Researcher: The target is a bacterial cyclic pyranopterin monophosphate synthase, an enzyme of molybdenum cofactor biosynthesis.

Its sequence is MTAHLTHINSNGEAHMVDVSPKKETKRIAQAEGFISMKPETLALIESGETKKGDVLACARIAGIMAAKKTSDLIPLCHPLMLTNVEVTCQPHHPTSPDDACGIRVEATCALVGKTGVEMEALTAASVACLTVYDMCKAVDRGMEIQEVHLLHKEGGKSGTWDRKSENV

The starting design, a 70-residue minibinder, is GRERRRRIQELKEEIYRLYLELMVAVKKIKSAKAKGESEEVLRRAKKELRGIIVRAQAVTEQLEAVKAQD

Predicted starting complex, target first:
């Protein structure tokens, strides 16, 4: 019985994990998301010609804020004092007629603490994508948020995990 | 069938060519802003971008209509 659901008690009910016995360690997590869009939508974003202003700067800030508010959104997450939150939003330019056009978001969260920060990184990436959608939906309602997933984590008893080494 | 798939591919290729035009227009706007070019130069660059956007929107609508035909 080395693996079981940690948010479920012996009665099968949801509960917050008790972390009081754990030691504080350095914890890092990185997540990504992608929002696909029409080429003309990306051109408006990159030219700075959107009516709502600097879309990528707003998405970065929204992602950073979301990481800090993750326990308000994800019911069983502990409130955490993040020591670092970085969010980048990078245009993805198609290289063929069949390649996607969009924005790739990466979020990195860190702290010294008793629990990992995977949910904070995932929430940041998700909300950054939602912010791009919200700011551009008047010109591209068909944008699609895709590929929200963990890329990397470090620290804690479970150690390091990498999406790239998992896929090899 | 074959004619519908060919038409879809042609429209995708046209959208990709328009994407390349969009990127050239974006670079002109960025360059004009960075160099502090006149309002007239910037206005012409923005109008060019908007013209390409209208063309790209029209081709996208055609593609969506063809895909909806089954």
């Amino acid at each position: 019985m080395t693996a079981h659901l940690t948010h479920i008690n012996s009665n099968g009910e949801a509960h917050m994990v008790d972390v009081s016995p754990k030691k504080e360690t350095k914890r890092i997590a990185q997540a990504e998301g992608f929002i696909s869009m029409k080429p003309e939508t990306l051109a408006l974003i990159e030219s700075g010609e959107t009516k709502k202003g600097d879309v990528l700067a707003c998405a970065r800030i929204a992602g950073i804020m979301a990481a800090k508010k993750t326990s308000d959104l994800i019911p069983l997450c502990h409130p955490l004092m993040l020591t670092n939150v970085e969010v980048t939003c990078q245009p993805h330019h198609p290289t063929s007629p069949d390649d996607a056009c969009g924005i790739r978001v990466e979020a990195t969260c860190a702290l010294v603490g008793k629990t990992g920060v995977e949910m904070e990184a995932l929430t940041a990436a998700s909300v950054a994508c939602l912010t791009v959608y919200d700011m551009c939906k008047a010109v591209d309602r068909g944008m699609e948020i895709q590929e929200v997933h963990l890329l990397h984590k470090e620290g804690g008893k479970s150690g390091t995990w990498d999406r790239k080494s998992e896929n090899v | 069938g074959r004619e519908r798939r060919r038409r879809i591919q042609e429209l995708k290729e046209e959208i990709y060519r328009l994407y390349l035009e969009l990127m050239v227009a974006v670079k002109k706007i960025k360059s004009a802003k960075a160099k502090g070019e006149s309002e007239e130069v910037l206005r012409r660059a923005k109008k060019e971008l908007r013209g390409i956007i209208v063309r790209a929107q029209a081709v996208t609508e055609q593609l969506e209509a063809v895909k909806a035909q089954d």

Where does it sit?

Modeller: Its two helices lie against a helical stretch of the target from Pro39 to Ser47, the flanking Lys38 and Glu49, and a loop from His93 to Asp98. All structures and outcomes here are computed predictions, unconfirmed by experiment. Each round is compared with the reference, the best design so far.

Researcher: The first substitution is Thr60→Gln, in the binder's second helix, where threonine touches target Lys38. What happens?

Modeller: The design is a better predicted binder and becomes the reference. Gln60 keeps that contact and hydrogen-bonds to target Glu40, so its longer reach probably helps.

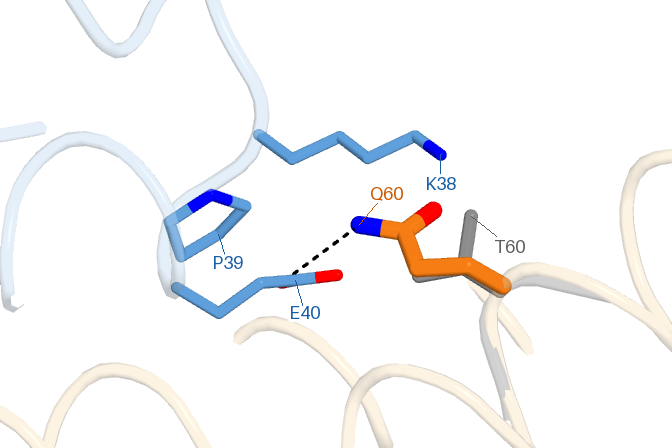
Thr60→Gln, with the old side chain gray, the new one orange, and target Lys38, Pro39 and Glu40 blue. Only one of the repeated predictions is pictured each time, with dashes for its possible hydrogen bonds; the text counts only contacts that most of the models share.

Researcher: What about Met23→Tyr with Lys46→Tyr? Met23, in the first helix, meets target Ala43, while Lys46, in the second, forms a salt bridge with target Glu49.

Modeller: The pair is expected to hurt and is dropped. Tyr23 meets target His93 instead, and Tyr46 touches Glu49 and hydrogen-bonds to the target's Ser47 backbone. Salt bridges vanish from binder positions 46, 12 and 33, a plausible cost, though neither substitution can be blamed alone.

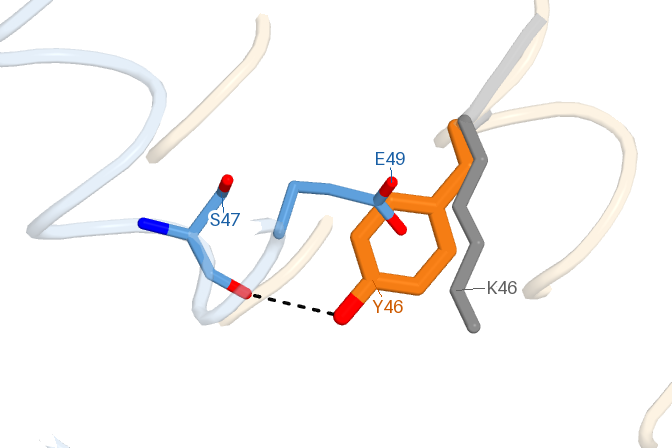
Lys46→Tyr beside target Ser47 and Glu49.

Researcher: Lys12, in the first helix, pairs with the negative charge of target Asp98. How does Lys12→Ile fare?

Modeller: It is a large predicted loss, so lysine stays. Isoleucine rests against target Pro97 but cannot form a salt bridge, and binder Gln60 loses its hydrogen bond. The nonpolar contact apparently cannot repay those losses.

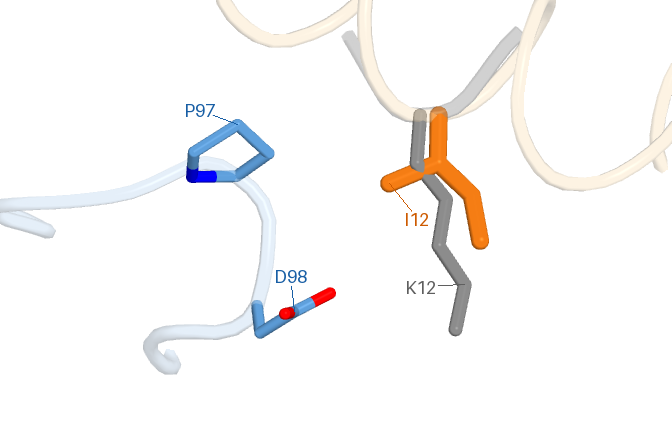
Lys12→Ile beside target Pro97 and Asp98.

Researcher: Its neighbour Glu13 lies against target Pro97. What does Glu13→Val do?

Modeller: Predicted binding is about the same, and the reference stands. Valine also touches Pro97, suggesting that this contact needs no charge.

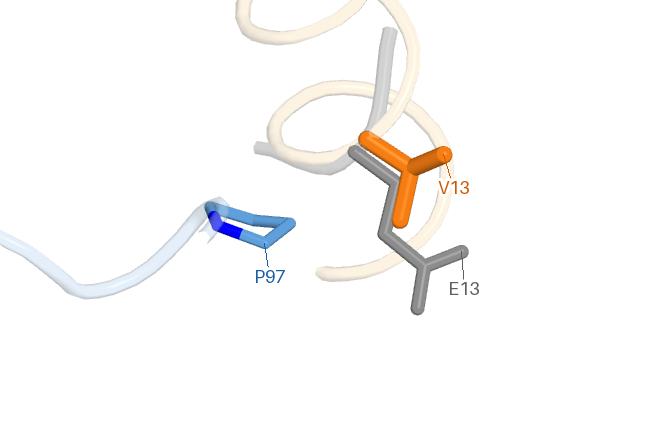
Glu13→Val beside target Pro97.

Researcher: And Lys30→Arg, farther along that helix, where lysine contacts target Glu46?

Modeller: The modelled interaction hardly changes, so Lys30 remains. Arginine only grazes Glu46 but keeps the positive charge, which may be enough here.

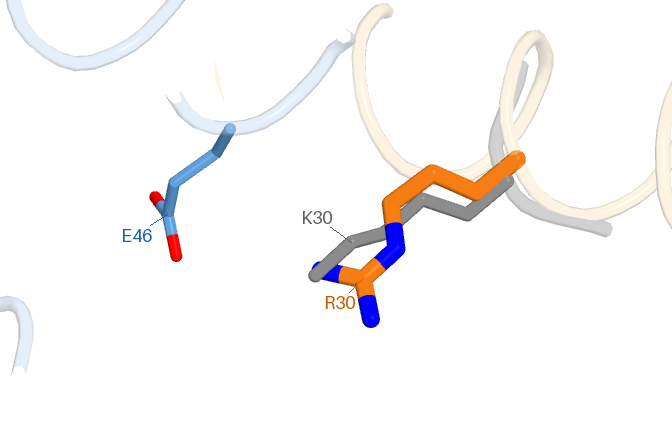
Lys30→Arg beside target Glu46.

Researcher: Gln9, early in the first helix, just brushes target Pro97 and Asp98. What comes of Gln9→Arg?

Modeller: There is no clear predicted gain or loss, and it is not kept. Arginine finds no lasting partner, despite the acidic residue nearby.

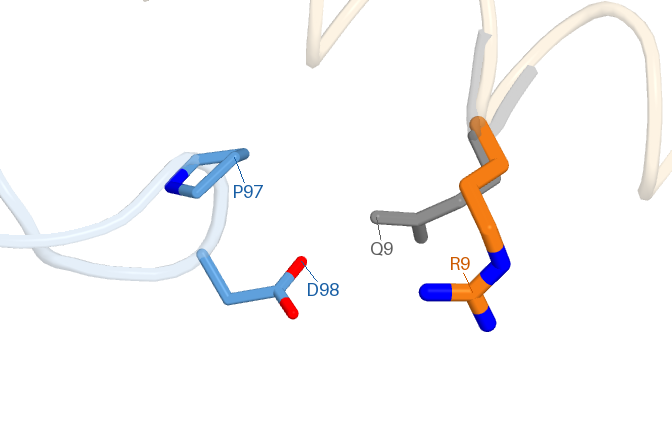
Gln9→Arg with target Pro97 and Asp98.

Researcher: This round combines Val41→Ile and Ile53→Val in the second helix. Val41 has no stable target contact, while Ile53 sits against target Glu40 and Leu44.

Modeller: The modelled interaction gets stronger, and both enter the reference. Ile41 stays off the interface and Val53 keeps the same partners. Binder Leu49 now touches target Glu49, while binder Lys33 loses its salt bridge to it. The smaller valine may let the helix settle differently, but neither substitution is tested alone.

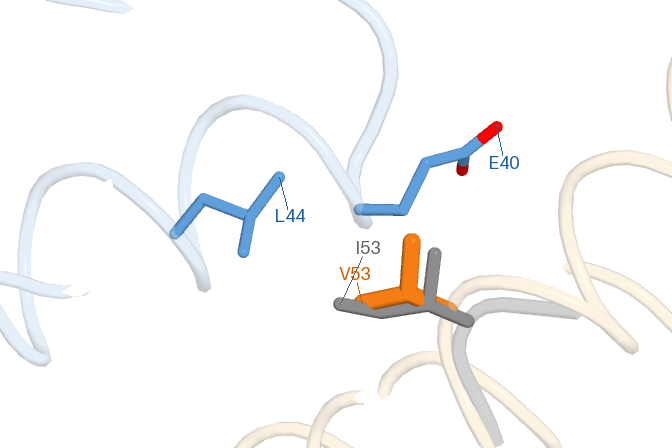
Ile53→Val beside target Glu40 and Leu44.

Researcher: Gln57, in the same helix, makes only glancing contact with target Glu40. What about Gln57→Met?

Modeller: That gives a poorer predicted binder, so glutamine stays. Methionine's contact is just as marginal, leaving the result unexplained.

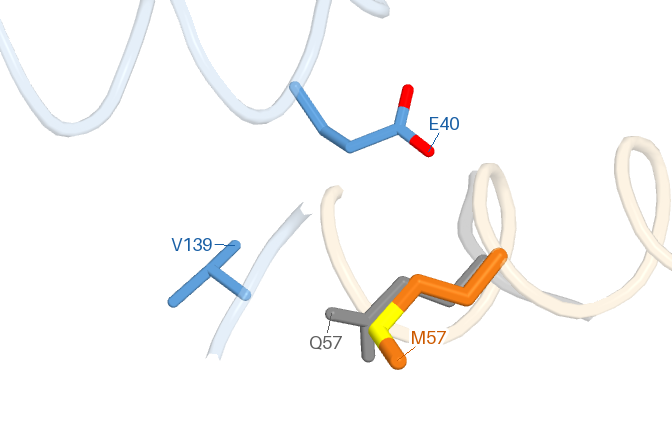
Gln57→Met with target Glu40 and Val139.

Researcher: Leu22, in the first helix, nestles against target Pro39, Glu40 and Ala43. How does Leu22→Met compare?

Modeller: It comes out about level in predicted binding, and leucine is retained. Methionine keeps Glu40 and Ala43 but leaves Pro39, and binder Arg50 loses its hydrogen bond to the target's Glu49 backbone. Another hydrophobic side chain of similar size seems tolerable.

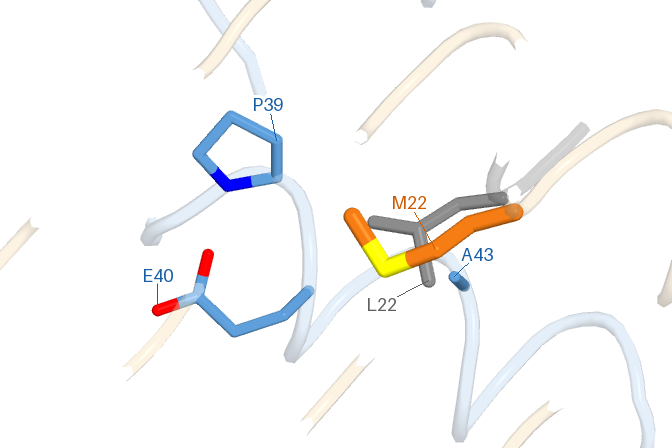
Leu22→Met beside target Pro39, Glu40 and Ala43.

Researcher: One turn earlier, Tyr19 touches target Pro39, His93 and Pro94, and hydrogen-bonds to His93. What does Tyr19→Ser do?

Modeller: It is expected to help, and it joins the reference. Serine keeps only the Pro39 contact, but binder Met23 now meets target His93, and binder Gln57 rests more fully against target Glu40. Removing the bulky ring may let the surrounding side chains fit better.

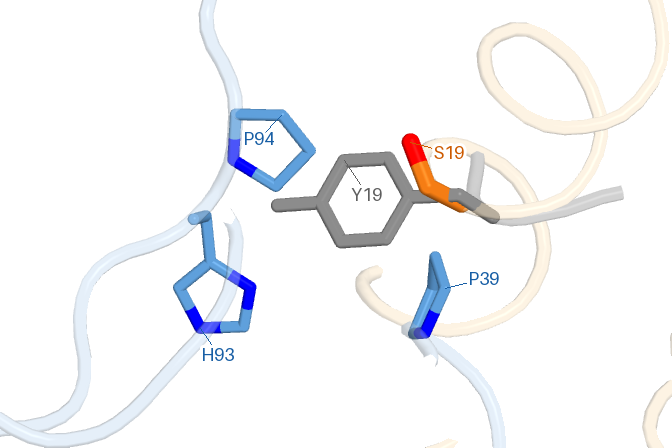
Tyr19→Ser beside target Pro39, His93 and Pro94.

Researcher: Lys33, late in the first helix, hydrogen-bonds to the target's Ser47 backbone. And Lys33→Arg?

Modeller: Predicted binding is essentially unchanged, so lysine remains. Arginine keeps the bond and adds a salt bridge to target Glu49, perhaps of little value because other positive binder residues already attend that glutamate.

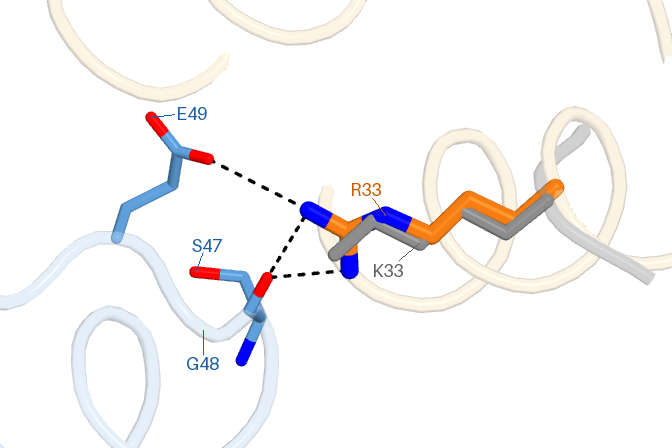
Lys33→Arg beside target Ser47, Gly48 and Glu49.

Researcher: Next come Gln57→Ile and Gln60→Glu together. Both glutamines touch target Glu40, and Gln60 also hydrogen-bonds to it and contacts target Lys38.

Modeller: The modelled interaction gets weaker, and both glutamines stay. Ile57 still touches Glu40, while Glu60 keeps Lys38 but brings a negative charge close to Glu40. Repulsion or the loss of a polar side chain at 57 could contribute, and this round cannot separate them.

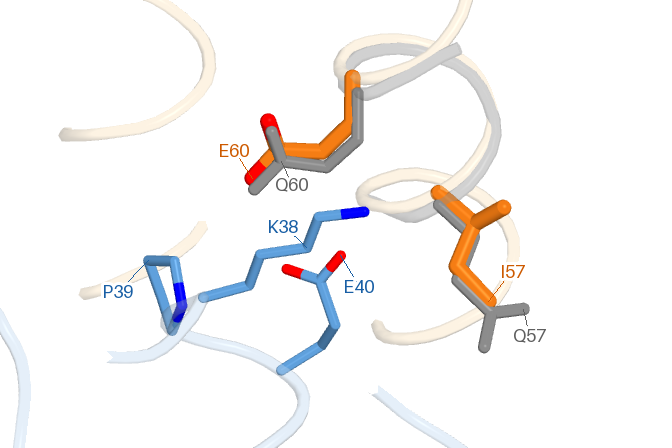
Gln57→Ile and Gln60→Glu beside target Lys38, Pro39 and Glu40.

Researcher: What about Val26→Lys with Ile29→Ser, in the first helix? Val26 sits among target Ala43, Glu46 and Ser47, and Ile29 skims Ser47.

Modeller: The result is a far poorer predicted binder and is discarded. The binder can no longer be placed reliably, so its new contacts are unknown. A long, charged lysine may not fit valine's snug site, though serine could also weaken the helix.

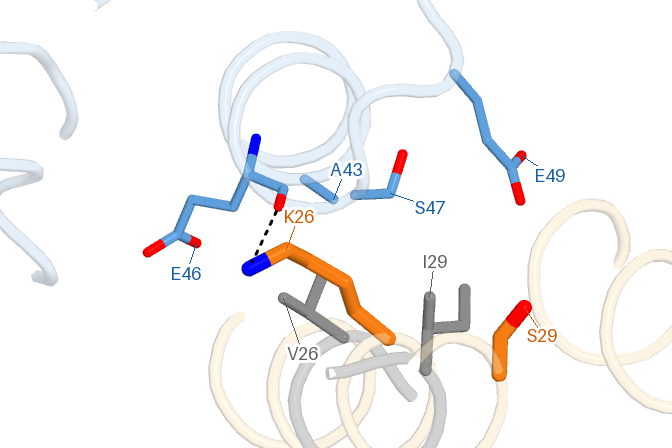
Val26→Lys and Ile29→Ser with target Ala43, Glu46, Ser47 and Glu49.

Researcher: How does Gln60→Val fare, given glutamine's contacts with target Lys38 and Glu40?

Modeller: It is a predicted loss, so Gln60 stays. Valine reaches only Lys38, and binder Leu49 loses contact with target Glu49. Like the original threonine, valine is branched and probably too short to span this site.

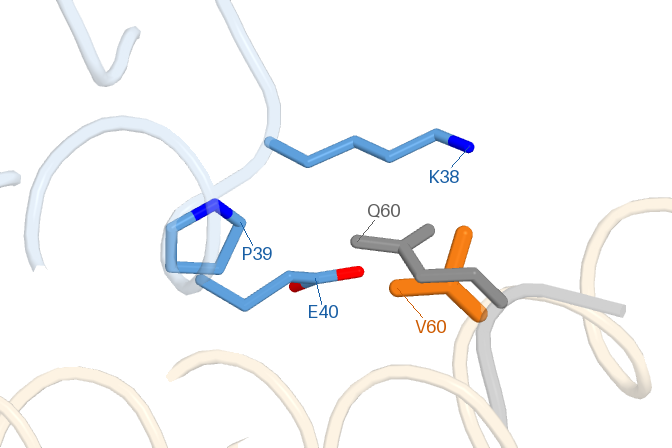
Gln60→Val beside target Lys38, Pro39 and Glu40.

Researcher: Now Tyr16→Phe with Leu49→Arg. Tyr16, in the first helix, lies along the target loop from Pro94 to Pro97 and hydrogen-bonds to the Thr95 backbone. Leu49, in the second, touches target Glu49.

Modeller: Together they are expected to hurt greatly, and neither is kept. Phenylalanine still covers the loop but lacks the hydroxyl for that bond. Arg49 gains a hydrogen bond to target Ser47 and a salt bridge to Glu49, yet binder Arg50 loses its own hydrogen bond and salt bridge to Glu49, and binder Val53 leaves target Leu44. Either the missing hydroxyl or arginine's disturbance of its neighbours could be responsible.

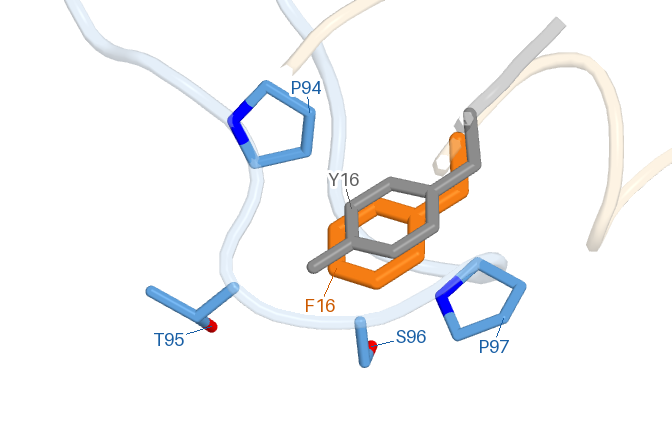
Tyr16→Phe beside target Pro94, Thr95, Ser96 and Pro97.

Researcher: In the second helix, Val53 contacts target Glu40 and Leu44, and Ala56 contacts Glu40. What follows from Val53→Pro with Ala56→Phe?

Modeller: The modelled interaction gets much weaker, and the reference holds. No trustworthy arrangement of the complex emerges. Proline tends to break helices and phenylalanine needs far more room than alanine, so either might spoil the fit.

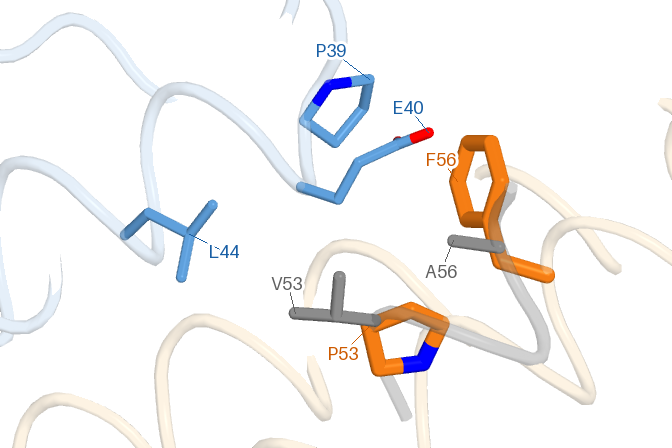
Val53→Pro and Ala56→Phe with target Pro39, Glu40 and Leu44.

Researcher: Glu64, late in that helix, has no persistent contact with the target. What about Glu64→Ala?

Modeller: The prediction stays about the same, and glutamate remains. Alanine makes no lasting contact either, as fits a position outside the interface.

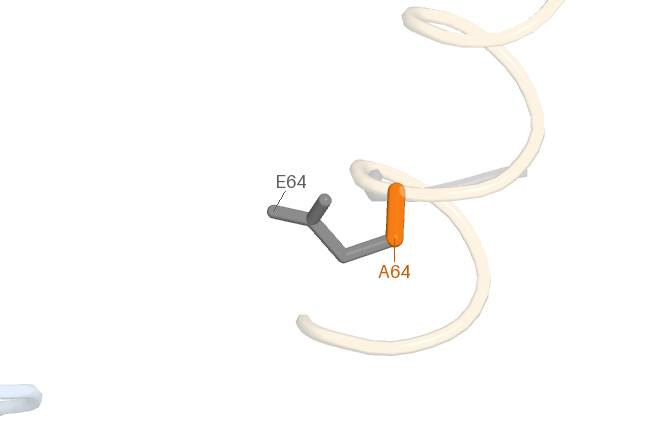
Glu64→Ala, with no target residue close enough to be drawn.

Researcher: And Leu49→His, where the binder's leucine leans on target Glu49?

Modeller: That brings a large predicted loss, so leucine stays. Histidine shifts to target Ala43 and Leu44, and binder Arg50 loses its hydrogen bond to the Glu49 backbone. That bond also disappears with Leu22→Met at no clear cost, so a poor fit of the polar ring may matter more.

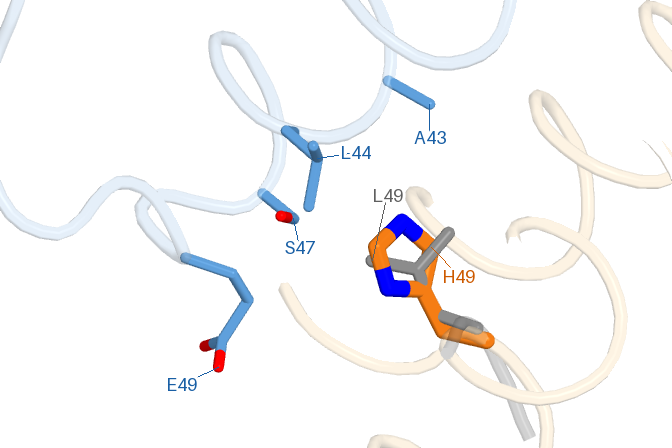
Leu49→His beside target Ala43, Leu44, Ser47 and Glu49.

Researcher: What does Gln60→Glu do alone, replacing the amide that touches target Lys38 and hydrogen-bonds to target Glu40?

Modeller: Predicted binding is about equal, and Gln60 is retained. Glutamate touches both residues, though it loses the bond and brings like charges together. Reach therefore seems more important here than the hydrogen bond, and the earlier paired loss points to Gln57→Ile, alone or in combination.

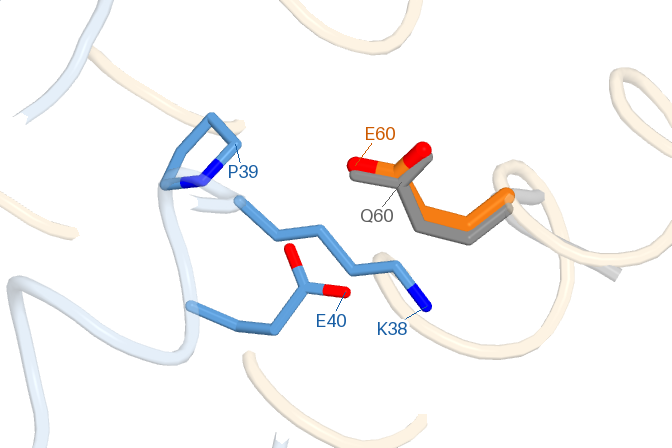
Gln60→Glu beside target Lys38, Pro39 and Glu40.

Researcher: Which design is best overall?

Modeller: The one carrying Tyr19→Ser, Val41→Ile, Ile53→Val and Thr60→Gln. It is a far better predicted binder than the start, with a confidently modelled interface.

Its sequence is GRERRRRIQELKEEIYRLSLELMVAVKKIKSAKAKGESEEILRRAKKELRGIVVRAQAVQEQLEAVKAQD

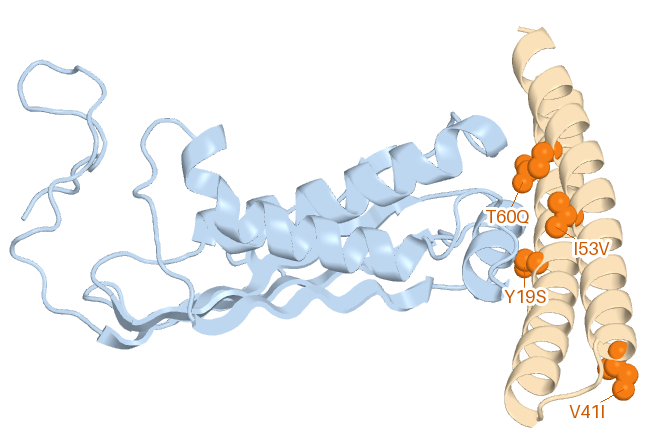
The final complex, with the target pale blue, the binder pale orange, and side chains that differ from the start as orange spheres.

Researcher: So what does this target want from a binder?

Modeller: The predictions favor compact, mostly nonpolar side chains against the target helix: binder Ile15, Leu22, Val26, Val53 and Ala56, with serine preferred over tyrosine at 19. Binder Glu13, Tyr16 and Met23 cover the target loop. Around target Glu46, Ser47 and Glu49, the binder presents positive Lys30, Lys33, Lys46 and Arg50, along with nonpolar Leu49. Near target Lys38 and Glu40, the predictions favor glutamine at 57 and a long polar side chain at 60. They also prefer lysine to isoleucine at 12, although its salt bridge is not among the final contacts.

They disfavor histidine at binder position 49, hydrophobic replacements at 57 and short, branched residues at 60. Tyrosines at 23 and 46, lysine at 26 with serine at 29, phenylalanine at 16 with arginine at 49, and proline at 53 with phenylalanine at 56 are also expected to hurt, though that evidence applies only to the pairs.